User: My starting design is an antibody Fv against archaeal DNA-directed RNA polymerase subunit F.

Target: MIHTKTPLTLVEVKEIVSKLEEKQELKAYLKKFTKLSKDKAEKLKEELAGLNNLKMKEEHVVKIIDFLPMDAEDLNKIFIDVSLTEEEINAIVEIVKKYGS

Starting design: VH: EVQLVESGGGLVKPGGSLRLSCAASGFEFENFRMHWVRQTPEKRLEWVATINYKGDETYFPDSVKGRFTISRDNAKNSLYLQMNSLRAEDTAVYYCARDRVPMPSGGSYQMAVWGQGTTVTVSS VL: DIVMTQTPLSLSVTPGQPASISCKSSQRLLDDDGDNLLNWYLQKPGQSPQLLIYYASSLKSGVPDRFSGSGSGTDFTLKISRVEAEDVGVYYCMQSLQGLPTFGGGTKVEIK

The predicted pose of the binder on its target:
Amino acid sequence: MIHTKTPLTLVEVKEIVSKLEEKQELKAYLKKFTKLSKDKAEKLKEELAGLNNLKMKEEHVVKIIDFLPMDAEDLNKIFIDVSLTEEEINAIVEIVKKYGS
Amino acid sequence: EVQLVESGGGLVKPGGSLRLSCAASGFEFENFRMHWVRQTPEKRLEWVATINYKGDETYFPDSVKGRFTISRDNAKNSLYLQMNSLRAEDTAVYYCARDRVPMPSGGSYQMAVWGQGTTVTVSS
Amino acid sequence: DIVMTQTPLSLSVTPGQPASISCKSSQRLLDDDGDNLLNWYLQKPGQSPQLLIYYASSLKSGVPDRFSGSGSGTDFTLKISRVEAEDVGVYYCMQSLQGLPTFGGGTKVEIK
């Protein structure tokens, strides 16, 4: 059987693990390393989707949420497979900055 | 300009079949969980089906499980509902709906975008 | 199935006056993160439903702030601080615990 491979944010891994009552030590570990709350991660996903940027795929969104790139250099490390324009970079960075302070 | 447009509704006899389509535009369809929700003549809203954004997980209430199939074609930005063994109680306006949040991690359905609906009438 | 009970079935409101709608669930709607999986929708005459409130109290973008949601567990309330003509329609609550959503029966709001 072939399973679909879907990348998960750390927030998503934490949510899946929270439904497994017997994994309390793992739940505590993931809580320490998650940068954004569930609510903020959802709002960030919603705002990024509002850009309607066809270059932004699932794997890019996951990395943006996990690493919160605050400038063009960090964002370009995430978008290694496609070139973003300066306008596209600025739009993404302006959204992400709302969540990094 | 985010839009969902349903089609394929009509009059069908009990025991018949019908296929509904939902054309999506103005957003990255492949990243969103999609739903079908129906509204009965009594104006009650009933959830009918959900498909995750990859298309590999589907969910149904007991009232339609085994009779309805949900599918999607991400290359065509299209969502489908195949309805078999139709009954009078399946008479409703059928809406397709999209979640608020792309690539959702849980079962919190927040159906933020709805189409205009397509009418299905199941009558002798 | 989780049963959602709305009261009242209808409201007739003078413009500018407040309105309040109750939604009660047969089970607690809290998830493991402490979020109430309760949404509010409005269906205006001749239109499809629109999302107003998610997580019981979070206002959807673009929804006027005269709308508010409150409550936790099994008892939830939607309030409109000052009803306007554009607020007429049928209001529905919906729970989505465990991905098995069910709707309330609806509350019709109209202007008298």
């Amino acid at each position: 059987m072939i399973h679909t491979k879907t990348p998960l944010t750390l927030v998503e891994v934490k949510e899946i693990v929270s439904k497994l009552e017997e994994k309390q030590e793992l739940k505590a570990y993931l809580k320490k390393f998650t940068k954004l709350s569930k609510d903020k991660a959802e709002k960030l996903k919603e705002e990024l989707a509002g850009l309607n940027n066809l270059k932004m795929k699932e794997e890019h969104v996951v990395k943006i949420i996990d690493f919160l790139p605050m400038d063009a250099e960090d964002l370009n490390k995430i978008f290694i497979d496609v070139s973003l324009t300066e306008e596209e970079i600025n739009a993404i960075v302006e959204i992400v900055k709302k969540y990094g302070s | 300009e985010v839009q969902l447009v349903e089609s394929g509704g009509g009059l069908v006899k009990p025991g018949g079949s019908l296929r509904l389509s939902c054309a999506a535009s103005g957003f990255e369809f492949e990243n969103f969980r999609m739903h079908w929700v129906r509204q009965t003549p009594e104006k009650r809203l009933e959830w009918v089906a959900t498909i995750n954004y990859k298309g590999d997980e589907t969910y149904f209430p007991d009232s339609v499980k085994g009779r309805f199939t949900i599918s999607r074609d991400n290359a065509k930005n299209s969502l489908y509902l195949q309805m078999n063994s139709l009954r009078a109680e399946d008479t409703a306006v059928y809406y397709c709906a999209r979640d608020r949040v792309p690539m959702p991690s849980g079962g919190s359905y927040q159906m933020a975008v709805w189409g205009q609906g397509t009418t299905v009438t199941v009558s002798s | 199935d989780i049963v959602m009970t709305q009261t009242p079935l209808s409201l007739s409101v003078t413009p500018g006056q407040p309105a309040s709608i109750s939604c009660k669930s047969s089970q607690r709607l809290l998830d493991d993160d402490g979020d109430n999986l309760l949404n509010w929708y409005l269906q205006k005459p001749g239109q499809s439903p629109q999302l107003l409130i998610y997580y019981a109290s979070s206002l959807k973008s673009g929804v006027p702030d005269r709308f508010s949601g409150s409550g936790s567990g099994t008892d939830f309330t939607l309030k409109i601080s000052r009803v306007e003509a554009e607020d007429v329609g049928v209001y529905y609550c919906m729970q989505s615990l465990q991905g098995l959503p069910t709707f309330g029966g609806g509350t019709k709001v109209e202007i008298k």

How does it sit?

Reply: HC and LC mark the binder's heavy and light chains, each numbered sequentially. HC Arg100 to Met103 in CDR-H3 lie against target Glu42, Lys45, Glu46 and Ala49, reaching Glu58 and Val61. CDR-H1 meets the target loop from Asn52 to Lys57, CDR-H2 meets target Glu58, and the LC engages target Lys38 and Glu42. All structures and effects here are computed, with no experimental confirmation.

User: The start is our reference. HC Asn31 grazes target Met56 and Glu58. Summarise what HC N31H means for binding.

Reply: Predicted binding is essentially unaltered. Histidine rests against target Lys57, apparently to little benefit, so the reference stays.

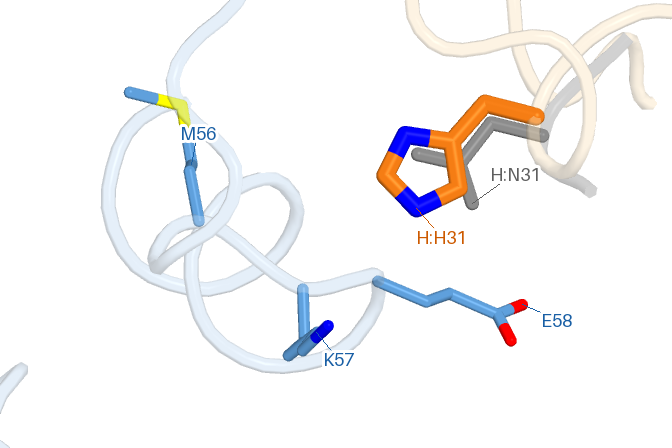
HC N31H is shown with the old side chain gray, the new one orange, and target Met56, Lys57 and Glu58 blue. Here and below, any dashes link polar atoms that lie close in one sampled model; the text goes by what most predictions agree on, which may be fewer bonds.

User: HC Ser105 lies against target Glu12. True or false: with HC S105A, the candidate binds less well than the reference.

Reply: True, it is predicted to bind less well, so serine stays. No reliable pose emerges, and a role for the lost hydroxyl is only a guess.

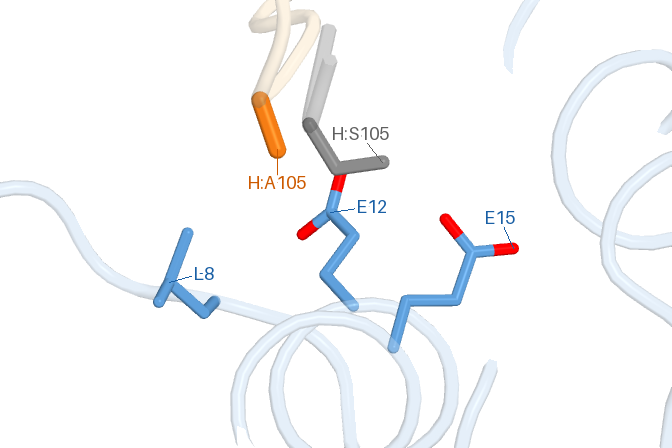
HC S105A is shown with target Leu8, Glu12 and Glu15.

User: LC Asp31 forms a salt bridge with target Lys38. Does LC D31F retain less affinity?

Reply: Yes, its predicted affinity is lower, and aspartate stays. The candidate cannot be placed with confidence, but phenylalanine has no charge to pair with lysine, which probably matters.

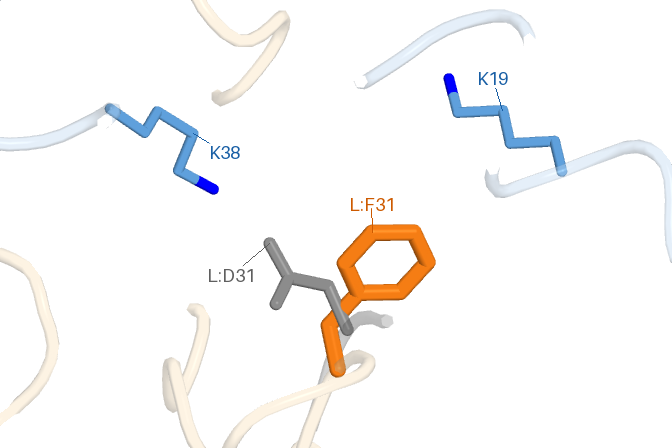
LC D31F is laid onto the reference pose, with target Lys19 and Lys38.

User: HC Asp56 just brushes target Thr4. Explain what HC D56N does.

Reply: It impairs predicted binding and is dropped. The change removes a negative charge, but the pose is uncertain and that faint contact does not explain the loss.

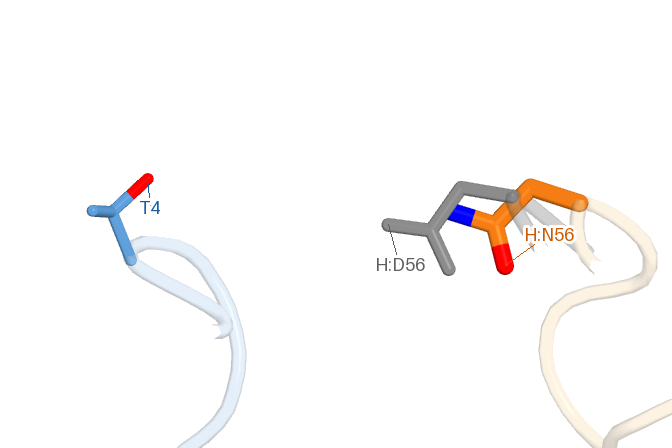
HC D56N is shown with target Thr4.

User: HC Met103 packs against target Glu58 and Val61, with a backbone hydrogen bond to target Lys45. Is binding gained or reduced with HC M103F?

Reply: Gained, in the prediction, and this candidate becomes the reference. Phenylalanine keeps those contacts, and its rigid ring may fill the site better than flexible methionine. The gain comes even though HC Glu28 loses its packing against target Leu54, and HC Lys54 its salt bridge to target Glu58.

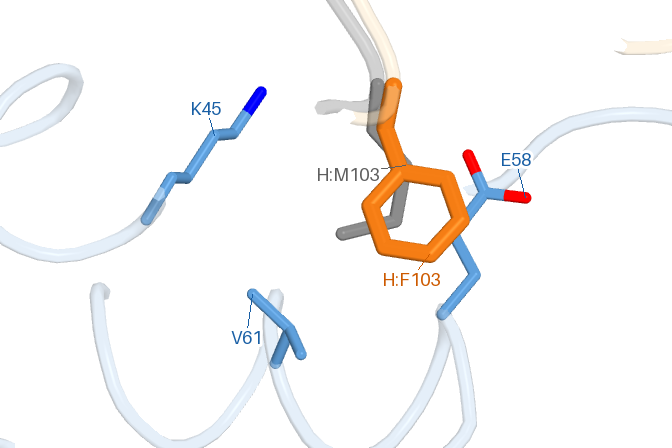
HC M103F is shown with target Lys45, Glu58 and Val61.

User: LC Tyr55 leans on target Glu42 and hydrogen-bonds to it. Summarise the consequence of LC Y55H.

Reply: Predicted binding is greatly reduced, so tyrosine stays. Histidine hardly reaches Glu42 and is probably too short to supply either interaction. Contacts gained elsewhere, HC Glu28 with target Leu54 and HC Glu30 with target Lys57, do not compensate.

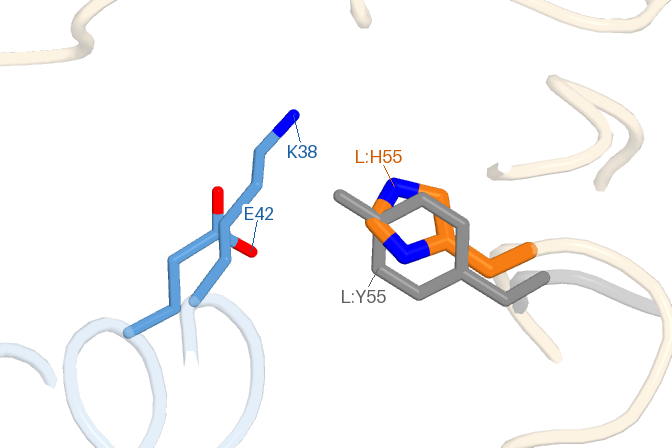
LC Y55H is shown with target Lys38 and Glu42.

User: HC Pro102 nestles against target Lys45 and Ala49. True or false: HC P102Y binds less well than the reference.

Reply: True, it is expected to bind far less well, and proline stays. There is no dependable pose to inspect. Proline may hold the loop in shape, and tyrosine may be too bulky so close to the target helix.

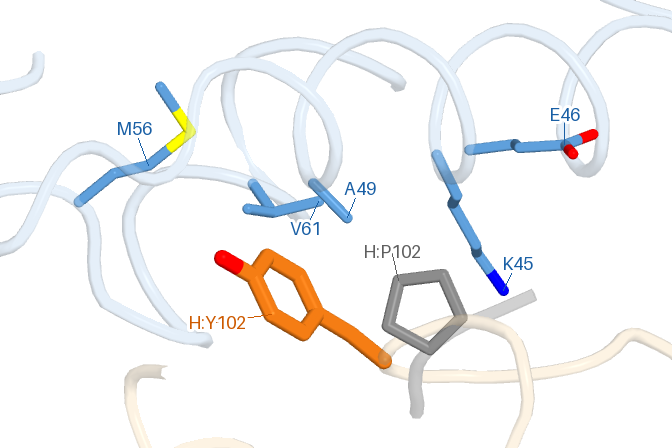
HC P102Y is shown with target Lys45, Glu46, Ala49, Met56 and Val61.

User: HC Glu28 now only skims target Asn52 and Leu54. Does HC E28V retain less affinity?

Reply: No, it is predicted to hold more and becomes the reference. Valine packs against both residues and makes a backbone hydrogen bond to Asn52, while HC Glu30 regains the salt bridge it has with target Lys57 in the starting design. A compact nonpolar side chain likely suits the leucine better than a carboxylate does.

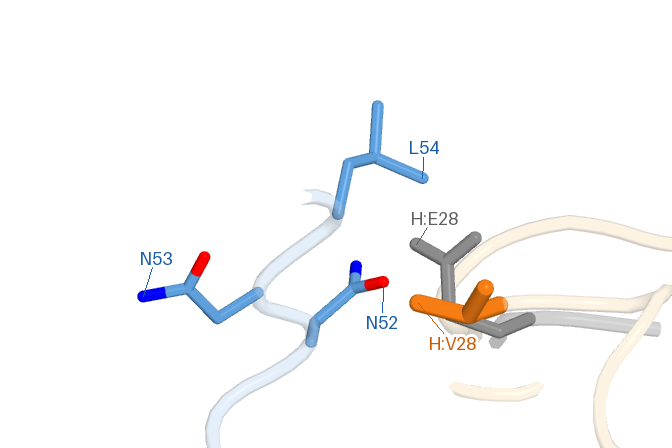
HC E28V is shown with target Asn52, Asn53 and Leu54.

User: HC Gly26 hydrogen-bonds through its backbone to target Asn52. Explain what HC G26L does.

Reply: It leaves modelled binding about the same, so glycine stays. The backbone bond persists, and the added side chain finds no new contact.

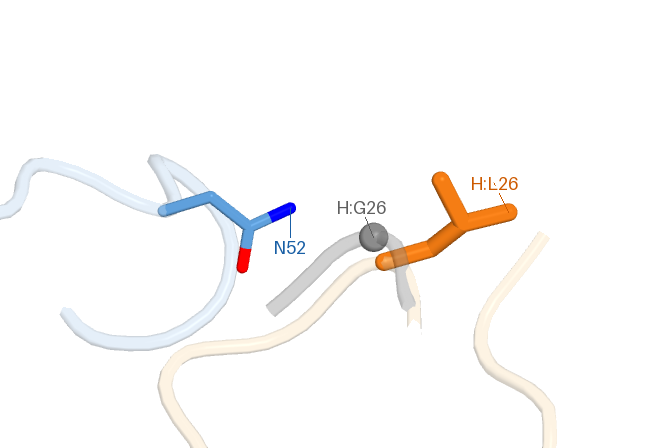
HC G26L is shown with target Asn52.

User: LC Tyr54, in the framework, lightly touches target Lys43. Is binding gained or reduced with LC Y54E?

Reply: Neither; the prediction is about level, and the reference stands. Glutamate forms no salt bridge with the lysine and sits near the like charge of target Glu42, apparently at little cost.

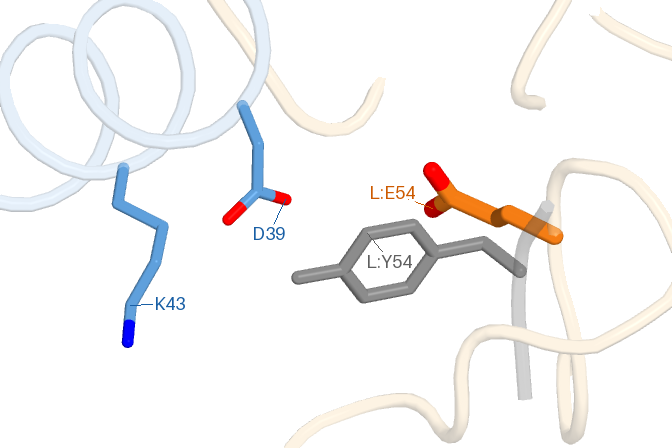
LC Y54E is shown with target Asp39 and Lys43.

User: LC Ser58 in CDR-L2 has no stable target contact. Summarise the effect of LC S58D.

Reply: Computed binding is much the same, so serine stays. Aspartate lies near target Asp39, another acid, but the position may be too peripheral for repulsion to matter.

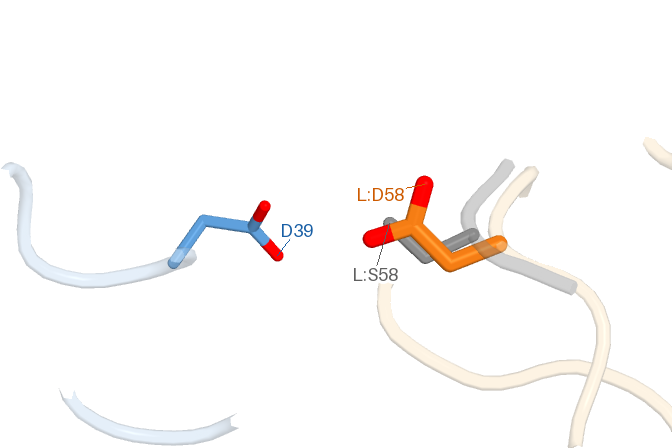
LC S58D is shown with target Asp39.

User: HC Asn31 grazes target Met56 in the reference. True or false: HC N31M weakens binding.

Reply: False; this candidate is predicted to bind better and becomes the reference. Methionine settles against target Ala49 and Met56. Its long, flexible side chain seems to reach a nonpolar patch that asparagine leaves largely uncovered.

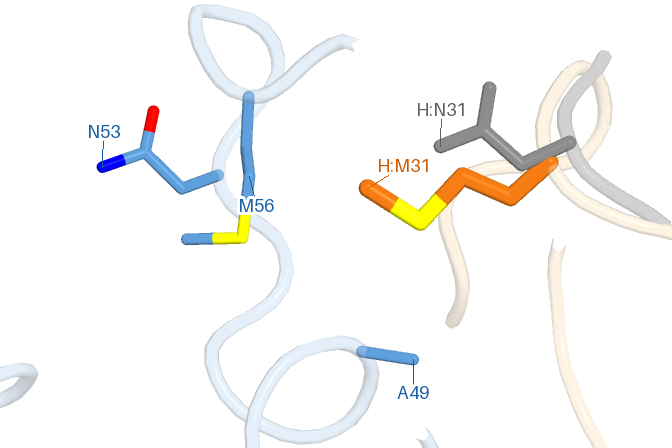
HC N31M is shown with target Ala49, Asn53 and Met56.

User: LC Tyr55 still offers target Glu42 both packing and a hydrogen bond. Does LC Y55F retain less affinity?

Reply: Yes, it retains less in the prediction, so tyrosine stays. The ring still rests on Glu42, but the hydrogen bond is gone. Together with the histidine result, this suggests that the site needs a ring with a hydroxyl that reaches the carboxylate.

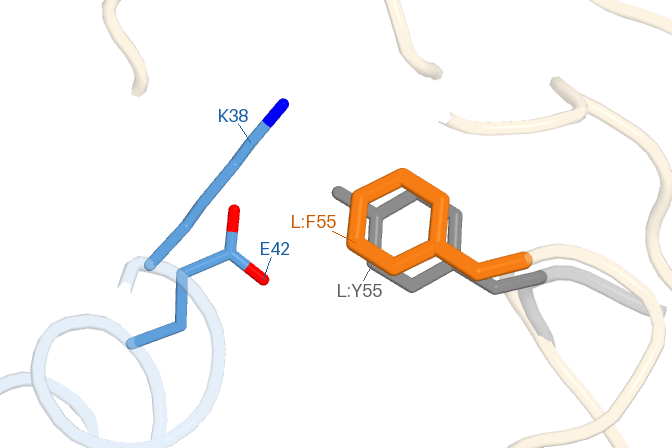
LC Y55F is shown with target Lys38 and Glu42.

User: HC Met31 covers target Ala49 and Met56. Explain what HC M31Q does.

Reply: It leaves predicted binding about unchanged, and methionine stays. Glutamine, of similar length, hydrogen-bonds to the backbone of target Met56, which may offset the lost packing.

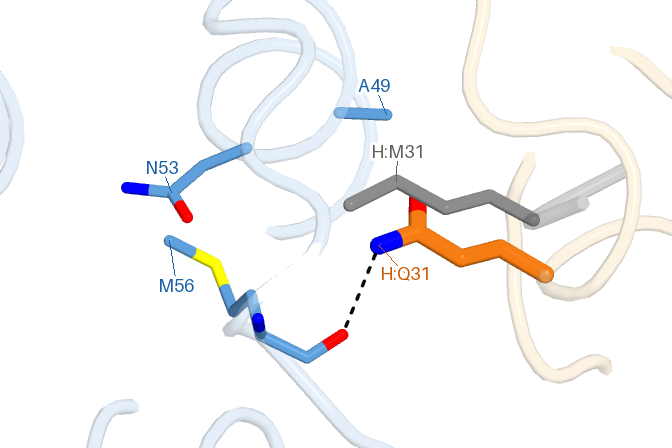
HC M31Q is shown with target Ala49, Asn53 and Met56.

User: HC Val28 sits against target Asn52 and Leu54. Is binding gained or reduced with HC V28S?

Reply: Sharply reduced, by prediction, so valine stays. Serine only brushes target Asn53, Leu54 and Met56. Packing is also lost between HC Met31 and target Met56, and between HC Phe103 and target Lys57. Valine's nonpolar bulk may therefore help seat this whole region.

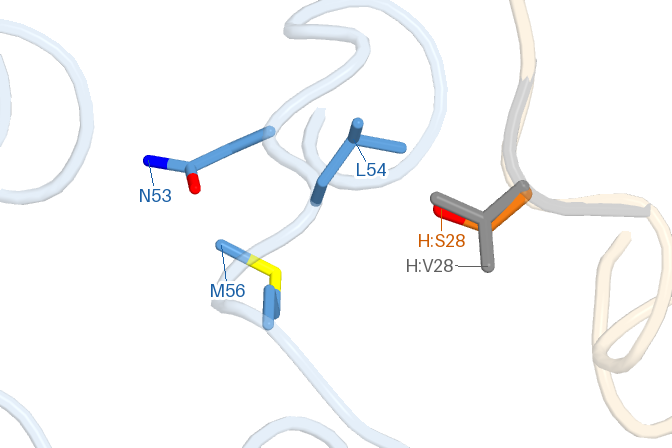
HC V28S is shown with target Asn53, Leu54 and Met56, the old binder laid onto the new pose.

User: Back to HC Met31, on target Ala49 and Met56. Summarise the consequence of HC M31V.

Reply: Expected binding is reduced, and methionine stays. Valine makes no lasting target contact. Since polar glutamine is tolerated and short, nonpolar valine is not, reach seems to matter more here than hydrophobicity alone.

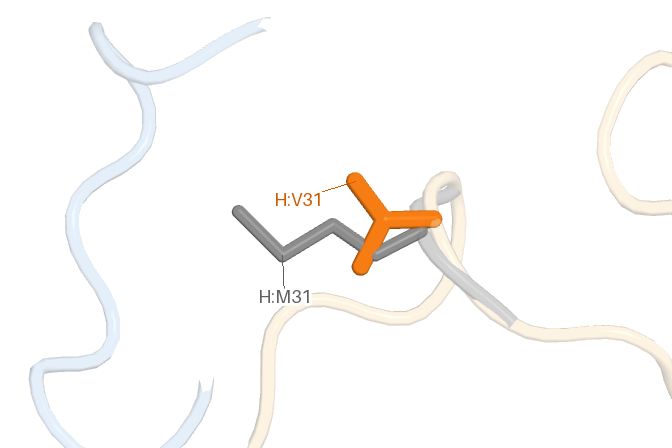
HC M31V is shown with the old binder laid onto the new pose and no target residue near enough to draw.

User: LC Tyr54 makes glancing contact with target Asp39 and Lys43. True or false: LC Y54T binds less well than the reference.

Reply: False; it is predicted to bind about as well, and the reference stands. Threonine has no steady contact with the target, while HC Gln110 gains a hydrogen bond to target Glu42 and LC Tyr55 packs against target Lys38. As with glutamate here, the ring appears dispensable.

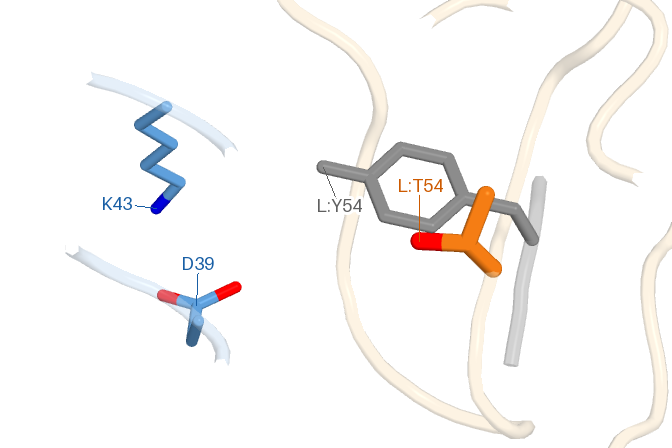
LC Y54T is shown with target Asp39 and Lys43.

User: HC Phe27 scarcely meets target Asn52. Does HC F27Y retain less affinity?

Reply: No, its computed affinity is about the same, so phenylalanine stays. Tyrosine touches Asn52 just as lightly, and its hydroxyl apparently finds no partner on the target.

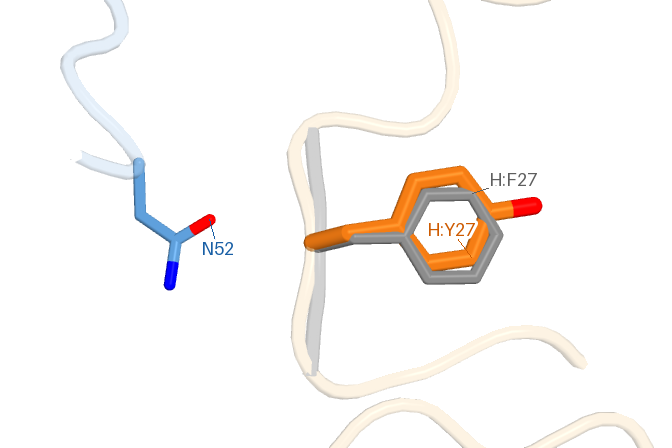
HC F27Y is shown with target Asn52, the old binder laid onto the new pose.

User: Which design ranks best overall?

Reply: The one carrying HC E28V, N31M and M103F. It is predicted to bind far better than the start, and its interface is modelled with confidence.

Final design: VH: EVQLVESGGGLVKPGGSLRLSCAASGFVFEMFRMHWVRQTPEKRLEWVATINYKGDETYFPDSVKGRFTISRDNAKNSLYLQMNSLRAEDTAVYYCARDRVPFPSGGSYQMAVWGQGTTVTVSS VL: DIVMTQTPLSLSVTPGQPASISCKSSQRLLDDDGDNLLNWYLQKPGQSPQLLIYYASSLKSGVPDRFSGSGSGTDFTLKISRVEAEDVGVYYCMQSLQGLPTFGGGTKVEIK

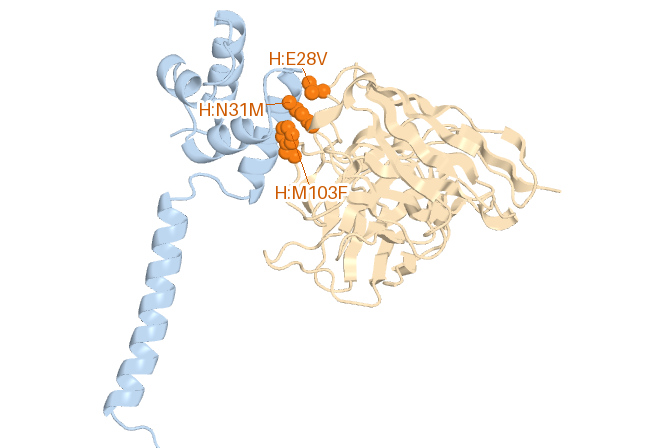
The final complex is shown with the target pale blue, the binder pale orange, and the side chains of HC E28V, N31M and M103F as orange spheres.

User: What does this target want from a binder?

Reply: The predictions favor close packing from the HC: a compact nonpolar residue at HC 28 against target Asn52 and Leu54, a long side chain such as methionine or glutamine at HC 31 reaching target Met56, and phenylalanine at HC 103 against target Lys57, Glu58 and Val61. They also favor keeping HC Pro102 against the helix, LC Tyr55 with its hydroxyl on target Glu42, and the acid at LC Asp31 beside target Lys38.

Other polar contacts in the best design are not tested by any change. LC Asp33 and Asp35 pair with target Lys38, HC Arg100 with target Glu42 and Glu46, HC Glu30 with target Lys57, and HC Tyr53 with target Glu58.

The predictions weigh most heavily against serine at HC 28, tyrosine at HC 102 and histidine at LC 55. They also disfavor valine at HC 31, phenylalanine at LC 31 or 55 and, for unclear reasons, HC S105A and D56N. The changes tried at HC 26, HC 27, LC 54 and LC 58 make little predicted difference.